Scientist: The target is a DUF1330 domain-containing protein from Alphaproteobacteria: MFQMLTCFNLKRGVGLEEFGAALESFISHLRETGLALGGSGVKRRCVETHLDTDRERGHEFFFVMDFRDKAQSDAAFDYLKARTPEGFRRHRAVFSRVRDQVFICWQDA

The starting binder is a nanobody: QVQLVESGGGLVQAGGSLRLSCAASGSDTWAFRMGWYRQAPGKQRELVAAINFVDEIDYADSVKGRFTLSRDNAKNTVYLQMNSLKPEDTAVYYCNVEMRRDYWGQGTQVTVSS

Predicted starting complex, target first:
Amino acid sequence: MFQMLTCFNLKRGVGLEEFGAALESFISHLRETGLALGGSGVKRRCVETHLDTDRERGHEFFFVMDFRDKAQSDAAFDYLKARTPEGFRRHRAVFSRVRDQVFICWQDA
Amino acid sequence: QVQLVESGGGLVQAGGSLRLSCAASGSDTWAFRMGWYRQAPGKQRELVAAINFVDEIDYADSVKGRFTLSRDNAKNTVYLQMNSLKPEDTAVYYCNVEMRRDYWGQGTQVTVSS
């Protein structure tokens, strides 16, 4: 399993429902084309817990992408970089609505 | 690490055009914000134009409508088409990419004569 966390904020005026729909369309496209296993959907940071100890990130929202392995994630990267119409449209729909994005990837140690 | 090589600068008359190129090597830069800054003598370096991985472009107000930023992902290169040049566009133009750290080119001089 290779996973990627996207940390982000929404741009001013962007609704969470609107963003969630764009994200689901993007995740579904990557899954249907064999470029991802799926994703978590939008998650909101919960600061009302002592378990949230990070003082470095100012992000309110997160989602996780799931890939079978690093090779599938590399294929997804190459696909998105190629800017095919169906991939680019959905990728832009998600990331045109966010700011401050940070990507963190991991796999089994 | 990443090296940025600018080209296309020079001397041009007011109202003229130039096209700047910045080729990156050492790493793929598509996933990162990349573009151009400029610095005139006695002034701070200022953003001219930058493009992100989904082709959103930020332009300085002073260049909107005159300058066009584009990217060729296969060549790992960004281009700045500068039209309707004015003497106030005279500056050293620097290519930049915002990766885990900022990388900068050496700069290319653009001089616009009246």
């Amino acid at each position: 399993m290779f996973q990627m966390l996207t940390c982000f904020n929404l741009k001013r005026g962007v609704g969470l429902e609107e963003f969630g729909a764009a994200l689901e369309s993007f995740i579904s496209h990557l899954r249907e084309t064999g470029l991802a296993l799926g994703g978590s959907g939008v998650k909101r940071r919960c600061v009302e817990t002592h378990l949230d100890t990070d003082r470095e990130r100012g992000h309110e929202f997160f989602f996780v992408m799931d890939f079978r392995d690093k090779a599938q994630s590399d294929a997804a990267f190459d696909y998105l970089k190629a800017r095919t119409p169906e991939g680019f449209r959905r990728h832009r729909a998600v990331f045109s609505r966010v700011r401050d994005q940070v990507f963190i990837c991991w796999q089994d140690a | 690490q990443v090296q940025l090589v600018e080209s296309g600068g020079g001397l041009v008359q007011a109202g003229g055009s130039l096209r700047l190129s910045c080729a990156a090597s050492g790493s793929d830069t598509w996933a990162f914000r990349m573009g151009w800054y400029r610095q005139a003598p006695g002034k701070q370096r200022e953003l001219v134009a930058a493009i992100n991985f989904v082709d959103e472009i930020d332009y300085a107000d002073s260049v909107k409508g005159r300058f066009t930023l584009s990217r060729d992902n296969a060549k790992n290169t960004v281009y700045l088409q500068m039209n309707s040049l004015k003497p106030e566009d005279t500056a050293v133009y620097y290519c930049n990419v915002e990766m885990r750290r900022d990388y900068w080119g050496q700069g290319t001089q653009v001089t616009v004569s009246s």

Where do they meet?

Colleague: Mostly on the target's helices, at Phe77, Leu80, Lys81, Phe88, His91, Arg92, Phe95 and Ser96, with Phe103 on a strand and Lys11, Arg83 and Gln101 in loops. The nanobody, numbered sequentially, uses its CDR1 and CDR2 loops and framework Asn73. All structures and binding effects here are computed, not measured.

Scientist: The first trial is Trp30→Phe in the nanobody's CDR1. Does it gain or lose affinity against the starting design?

Colleague: It gains predicted affinity and becomes the working design. Tryptophan lies against the target's Phe77, Leu80, Lys81 and His91. Phenylalanine keeps the first three, and the binder's Asp28 now reaches Phe77 too. The smaller ring may fit this largely hydrophobic patch more comfortably.

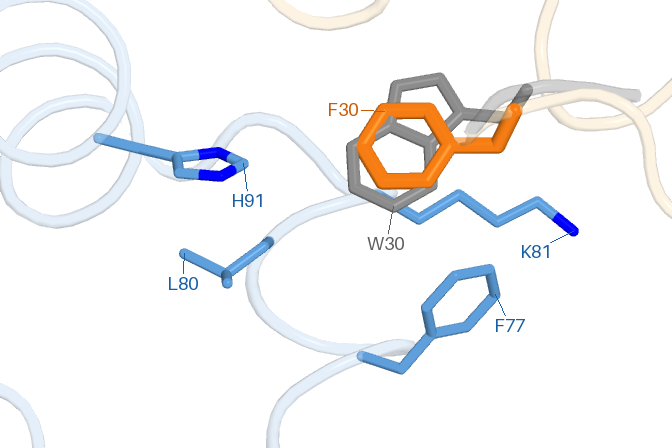
Trp30→Phe beside Phe77, Leu80, Lys81 and His91, with the old side chain gray, the new one orange and target residues blue. The close-ups each come from a single predicted structure, whose polar contacts are dashed; the text follows the consensus of the predictions, so the two can differ.

Scientist: Is Asp55→Gln, in CDR2, favourable or unfavourable for binding?

Colleague: Unfavourable in the prediction, so aspartate stays. It forms a salt bridge with the target's Arg83 and rests against Phe88. Glutamine touches both but is neutral, and the lost charge pairing probably explains the decline.

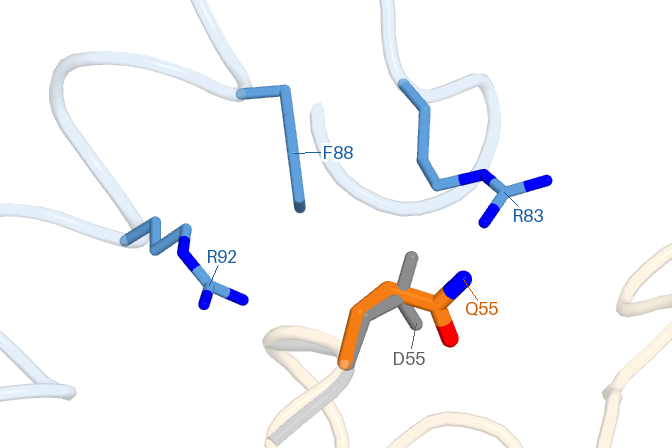
Asp55→Gln with the target's Arg83, Phe88 and Arg92.

Scientist: Could Glu56→Tyr, next door, weaken the interaction?

Colleague: Yes, it likely weakens it greatly. Glutamate makes a salt bridge with the target's Lys11 and contacts Ser96. Tyrosine only grazes Lys11 and Arg92, so its bulk seems to offer little in exchange for the charge.

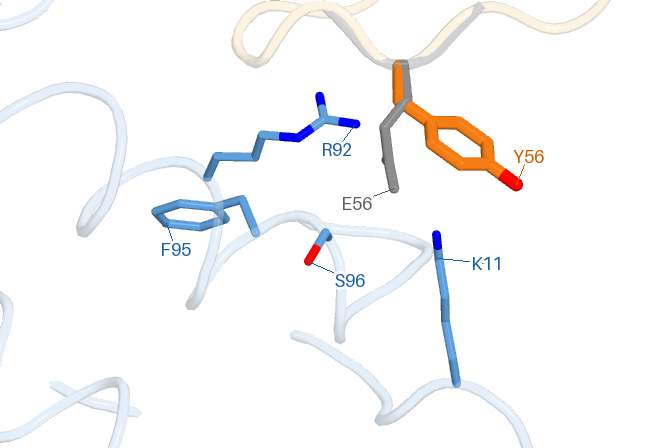
Glu56→Tyr with the target's Lys11, Arg92, Phe95 and Ser96.

Scientist: Does Asp55→Glu raise or lower affinity relative to the working design?

Colleague: It is predicted to raise it, and the edit is carried forward. Glutamate keeps the salt bridge to the target's Arg83 and the contact with Phe88, while adding packing against Arg83 and a backbone hydrogen bond to Arg92. One extra methylene may let the acid reach its partner with the loop better seated.

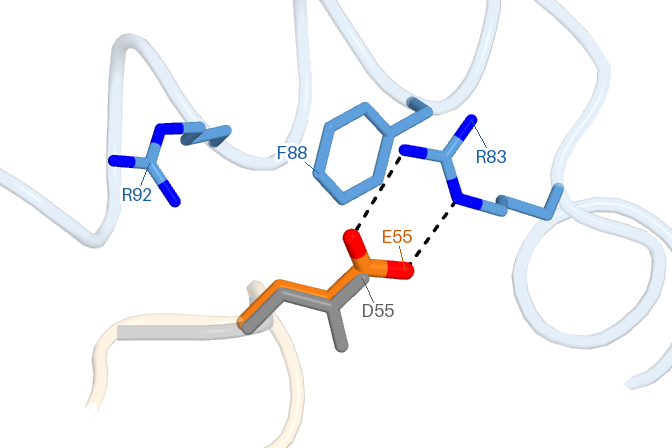
Asp55→Glu with the target's Arg83, Phe88 and Arg92.

Scientist: Would Phe30→Leu help or harm binding?

Colleague: The prediction shows considerable harm. Leucine gives up the target's Phe77 and Leu80, touching Lys81 and Arg83 instead. Despite new backbone hydrogen bonds to Arg83, the binder's Asn73 loses hold of Lys81, and its Arg71 comes near the like-charged Arg83. Without the ring, the binder appears to shift.

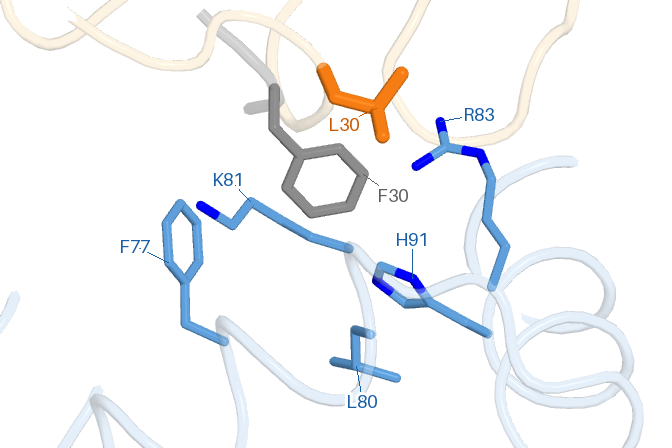
Phe30→Leu with the target's Phe77, Leu80, Lys81, Arg83 and His91.

Scientist: Might Phe53→Val, in CDR2, loosen the complex?

Colleague: Yes, weaker binding is expected. Phenylalanine spans the target's His91, Phe95, Gln101 and Phe103, whereas valine reaches only His91. The binder's Glu55 also loses its backbone bond to Arg92. Valine looks too short to cover this aromatic surface.

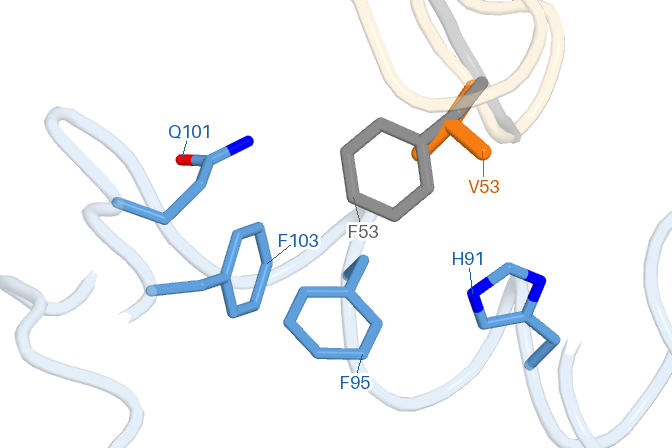
Phe53→Val with the target's His91, Phe95, Gln101 and Phe103.

Scientist: And does Phe53→Tyr gain or lose affinity?

Colleague: It loses predicted affinity, so phenylalanine remains. Tyrosine still meets the target's His91, Phe95 and Phe103, and replaces packing against Gln101 with a hydrogen bond. Those contacts don't explain the loss, though partly burying a hydroxyl may cost more than the bond returns.

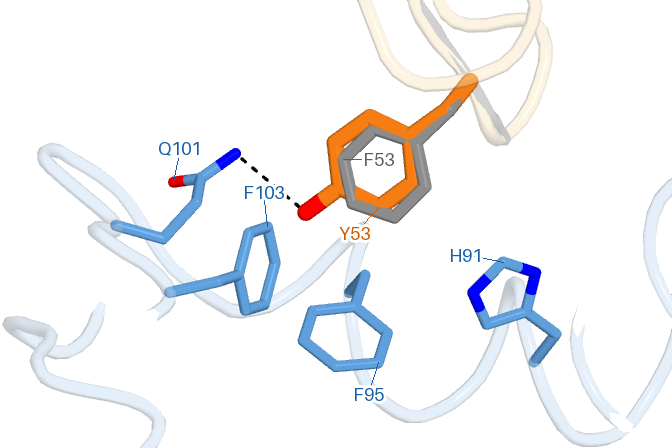
Phe53→Tyr with the target's His91, Phe95, Gln101 and Phe103.

Scientist: Is Val54→Tyr, also in CDR2, favourable or unfavourable?

Colleague: Strongly unfavourable, as computed. Valine nestles against the target's His91, Arg92 and Phe95, with a backbone hydrogen bond to Arg92. With tyrosine, the binder cannot be placed reliably, so there are no new contacts to interpret. A ring may simply be too big here.

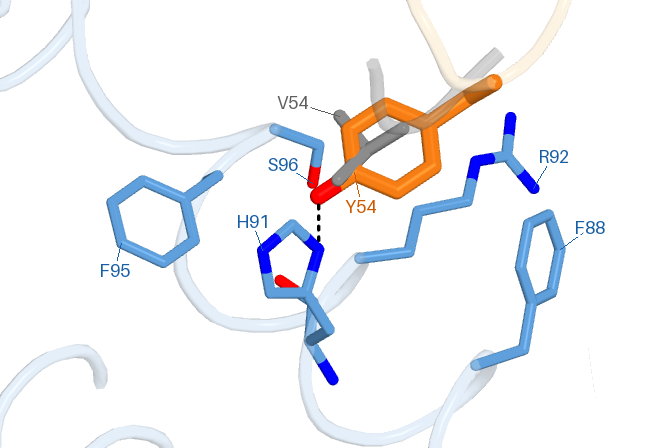
Val54→Tyr with the target's Phe88, His91, Arg92, Phe95 and Ser96.

Scientist: Could Phe30→Asp weaken the interaction?

Colleague: Yes, the predicted weakening is large. Aspartate forms a salt bridge with the target's Lys81 and still touches Phe77, but loses Leu80. The binder's Asp28 stops packing against Phe77 and Lys81, and its Asn73 loses a hydrogen bond to the Lys81 backbone. A charge pair seems a poor substitute for the ring.

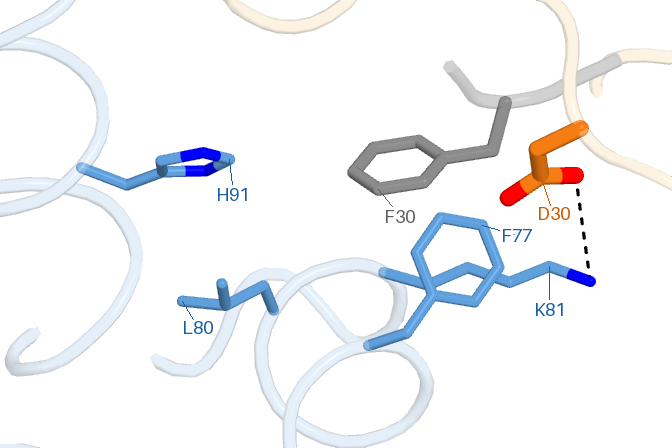
Phe30→Asp with the target's Phe77, Leu80, Lys81 and His91.

Scientist: Which way does affinity move with Glu56→Ala?

Colleague: Sharply down, in the prediction. The salt bridge to the target's Lys11 and the Ser96 contact disappear, leaving a faint touch on Arg92. Since a small residue suffers as tyrosine does, missing charge is a likelier cause than crowding.

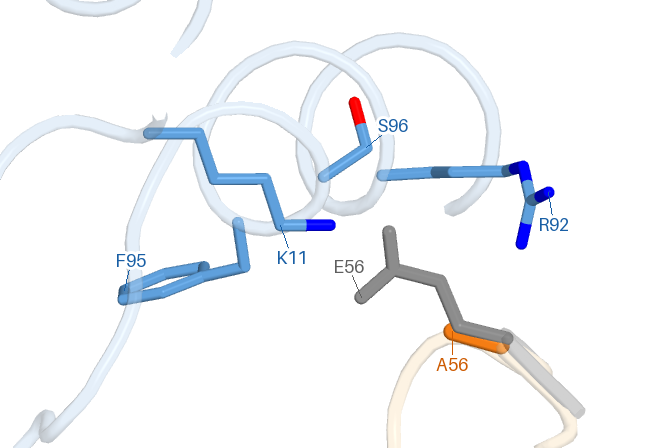
Glu56→Ala with the target's Lys11, Arg92, Phe95 and Ser96.

Scientist: Is Glu56→Lys good or bad for binding?

Colleague: It is predicted to be very bad. Where glutamate pairs with the target's Lys11, lysine brings a second positive charge close, presumably turning attraction into repulsion. The working design keeps Glu56.

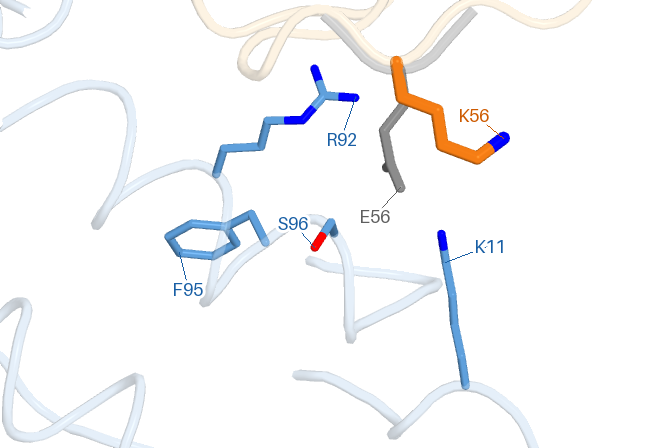
Glu56→Lys with the target's Lys11, Arg92, Phe95 and Ser96.

Scientist: Might Val54→Glu reduce binding?

Colleague: Yes, a severe reduction is expected. Valine's fit against the target's His91, Arg92 and Phe95 gives way to a complex too uncertain to read. Arg92 might look like a partner for an acid, but I infer that this spot needs a compact nonpolar group.

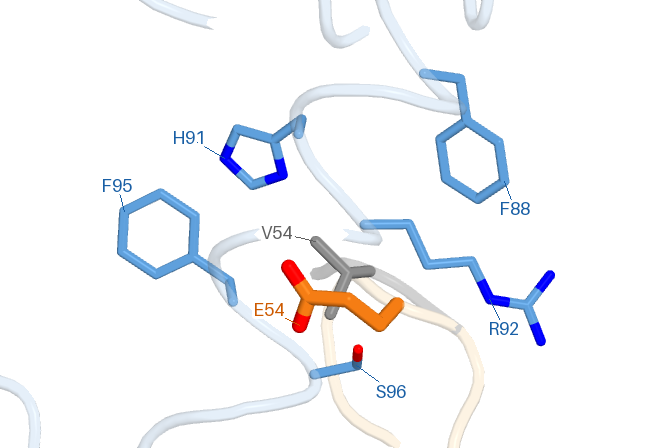
Val54→Glu with the target's Phe88, His91, Arg92, Phe95 and Ser96.

Scientist: Does Ala31→Leu, in CDR1, gain or lose affinity?

Colleague: It gains predicted affinity and joins Phe30 and Glu55 in the working design. Alanine by now only brushes the target's Phe77, while leucine sits against both Phe77 and Phe103, probably filling spare hydrophobic space. The binder's Glu55 loses some packing with Arg83 but keeps the salt bridge.

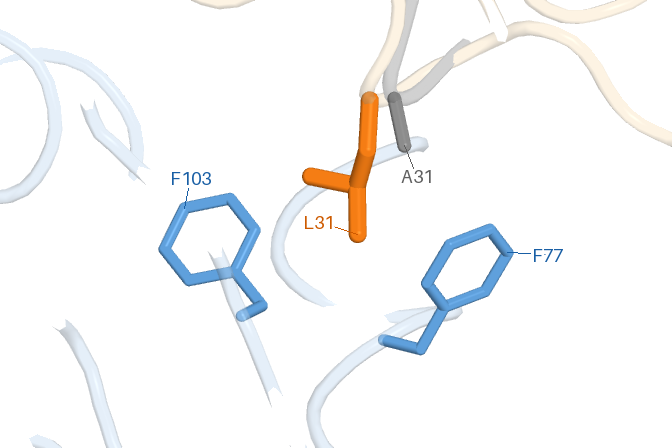
Ala31→Leu with the target's Phe77 and Phe103.

Scientist: Is Glu56→Asn favourable or unfavourable?

Colleague: Unfavourable, by the prediction. Asparagine trades glutamate's salt bridge with the target's Lys11 and its Ser96 contact for glancing contacts with Lys11 and Arg92. A shorter, neutral amide apparently cannot do the acid's job.

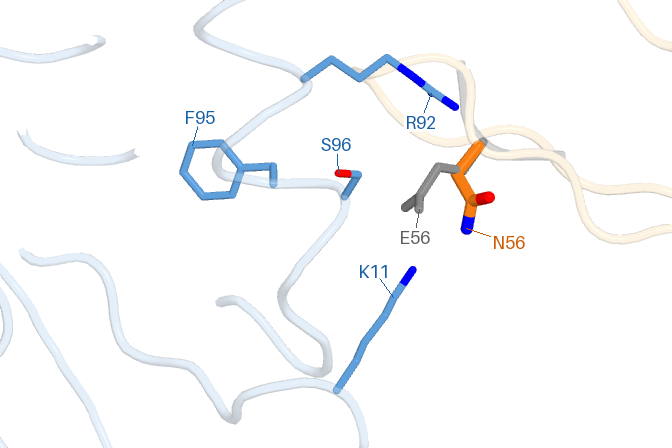
Glu56→Asn with the target's Lys11, Arg92, Phe95 and Ser96.

Scientist: Could Val54→Trp weaken the interaction?

Colleague: Yes, it likely weakens it severely, and no dependable arrangement of the complex emerges. Valine's backbone bond holds it close to the target's Arg92, between His91 and Phe95, which plausibly leaves no room for an indole. Tyrosine, glutamate and tryptophan are all larger than valine, so size could explain all three.

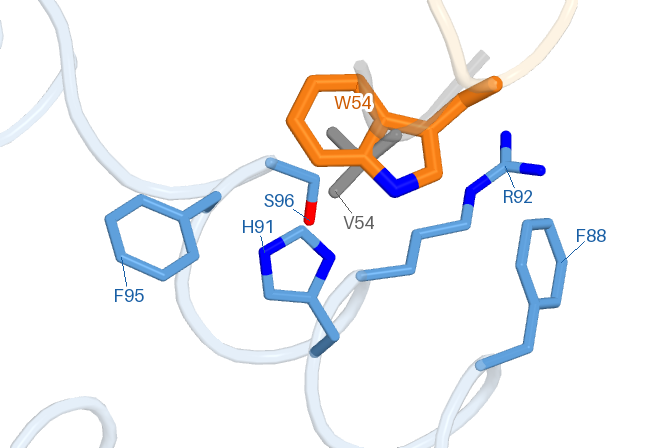
Val54→Trp with the target's Phe88, His91, Arg92, Phe95 and Ser96.

Scientist: With Leu31 now beside it, does Phe30→Leu raise or lower affinity?

Colleague: Predicted affinity again falls steeply. In this working design, phenylalanine contacts the target's Phe77, Leu80, Lys81 and His91. Leucine keeps only Lys81 and picks up Arg83, while the binder's Glu55 loses its backbone bond to Arg92. The larger neighbour doesn't appear to make the ring dispensable.

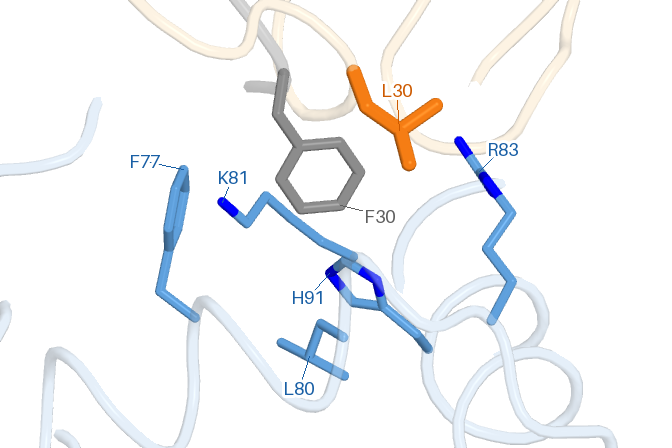
Phe30→Leu with the target's Phe77, Leu80, Lys81, Arg83 and His91.

Scientist: Would Glu56→Ser help or harm binding?

Colleague: It is computed to harm it. Serine loses the target's Lys11 and Ser96 and only skims Arg92, and the Glu55 backbone bond goes too. Serine and asparagine cost less than the earlier replacements, but they are compared with a different working design, so polarity may not be the reason.

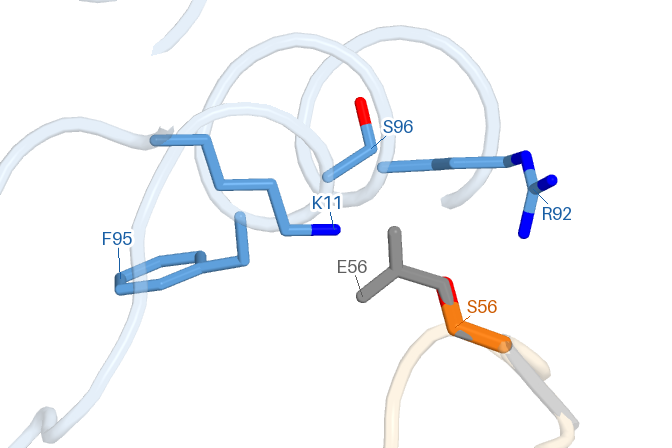
Glu56→Ser with the target's Lys11, Arg92, Phe95 and Ser96.

Scientist: Might Phe30→Val loosen the complex?

Colleague: Yes, substantially, according to the prediction. Of the ring's partners on the target, valine retains only Lys81, adding a backbone hydrogen bond to Arg83. The binder's Leu31 now meets Leu80 and Lys81, and its Phe32 meets Phe77, but Glu55 and Asn73 lose hydrogen bonds. The neighbours seem to slide into the gap at a cost elsewhere.

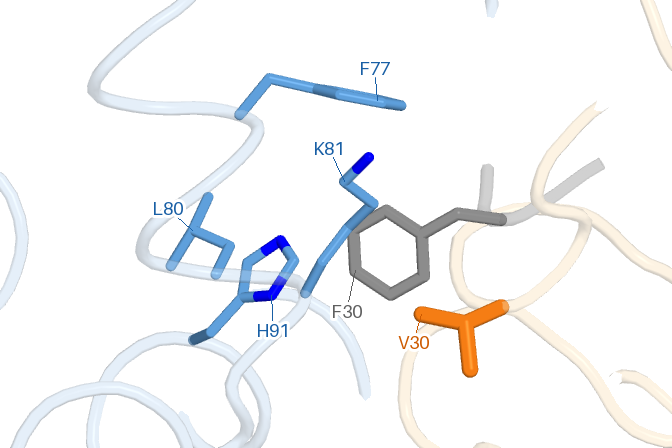
Phe30→Val with the target's Phe77, Leu80, Lys81 and His91.

Scientist: Which design comes out best overall?

Colleague: The one with Trp30→Phe + Ala31→Leu + Asp55→Glu. It is predicted to bind far better than the start, with a confidently modelled interface.

Its sequence is: QVQLVESGGGLVQAGGSLRLSCAASGSDTFLFRMGWYRQAPGKQRELVAAINFVEEIDYADSVKGRFTLSRDNAKNTVYLQMNSLKPEDTAVYYCNVEMRRDYWGQGTQVTVSS

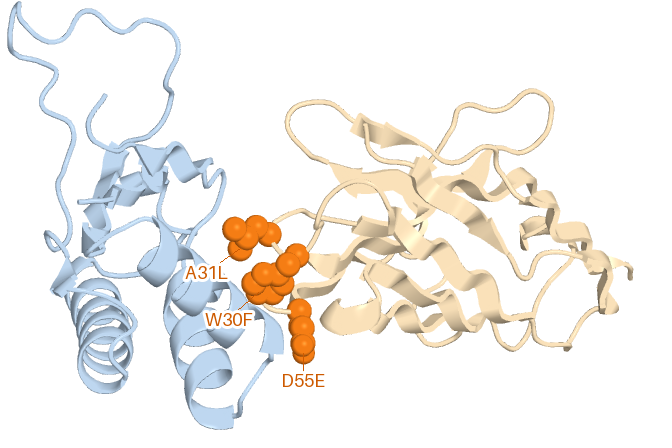
The whole final complex, with the target pale blue, the binder pale orange and side chains that differ from the start as orange spheres.

Scientist: So what does this target want from a binder?

Colleague: The predictions favour a closely fitted hydrophobic core flanked by acids. Binder position 30 needs an aromatic ring against the target's Phe77, Leu80, Lys81 and His91, preferably phenylalanine, and leucine at 31 extends the packing to Phe103. Phenylalanine at 53 covers the target's His91, Phe95, Gln101 and Phe103, while compact valine at 54 fits beside Arg92. Glutamates at 55 and 56 pair with the target's Arg83 and Lys11. The binder's Asp28 and Asn73 hold Lys81, though neither is varied here.

The predictions argue against non-aromatic residues at 30, shrinking or adding a hydroxyl to 53, bulk or an acid at 54, and removing the negative charge at 55 or 56. A new hydrogen bond or salt bridge is not expected to pay if it costs the core its packing.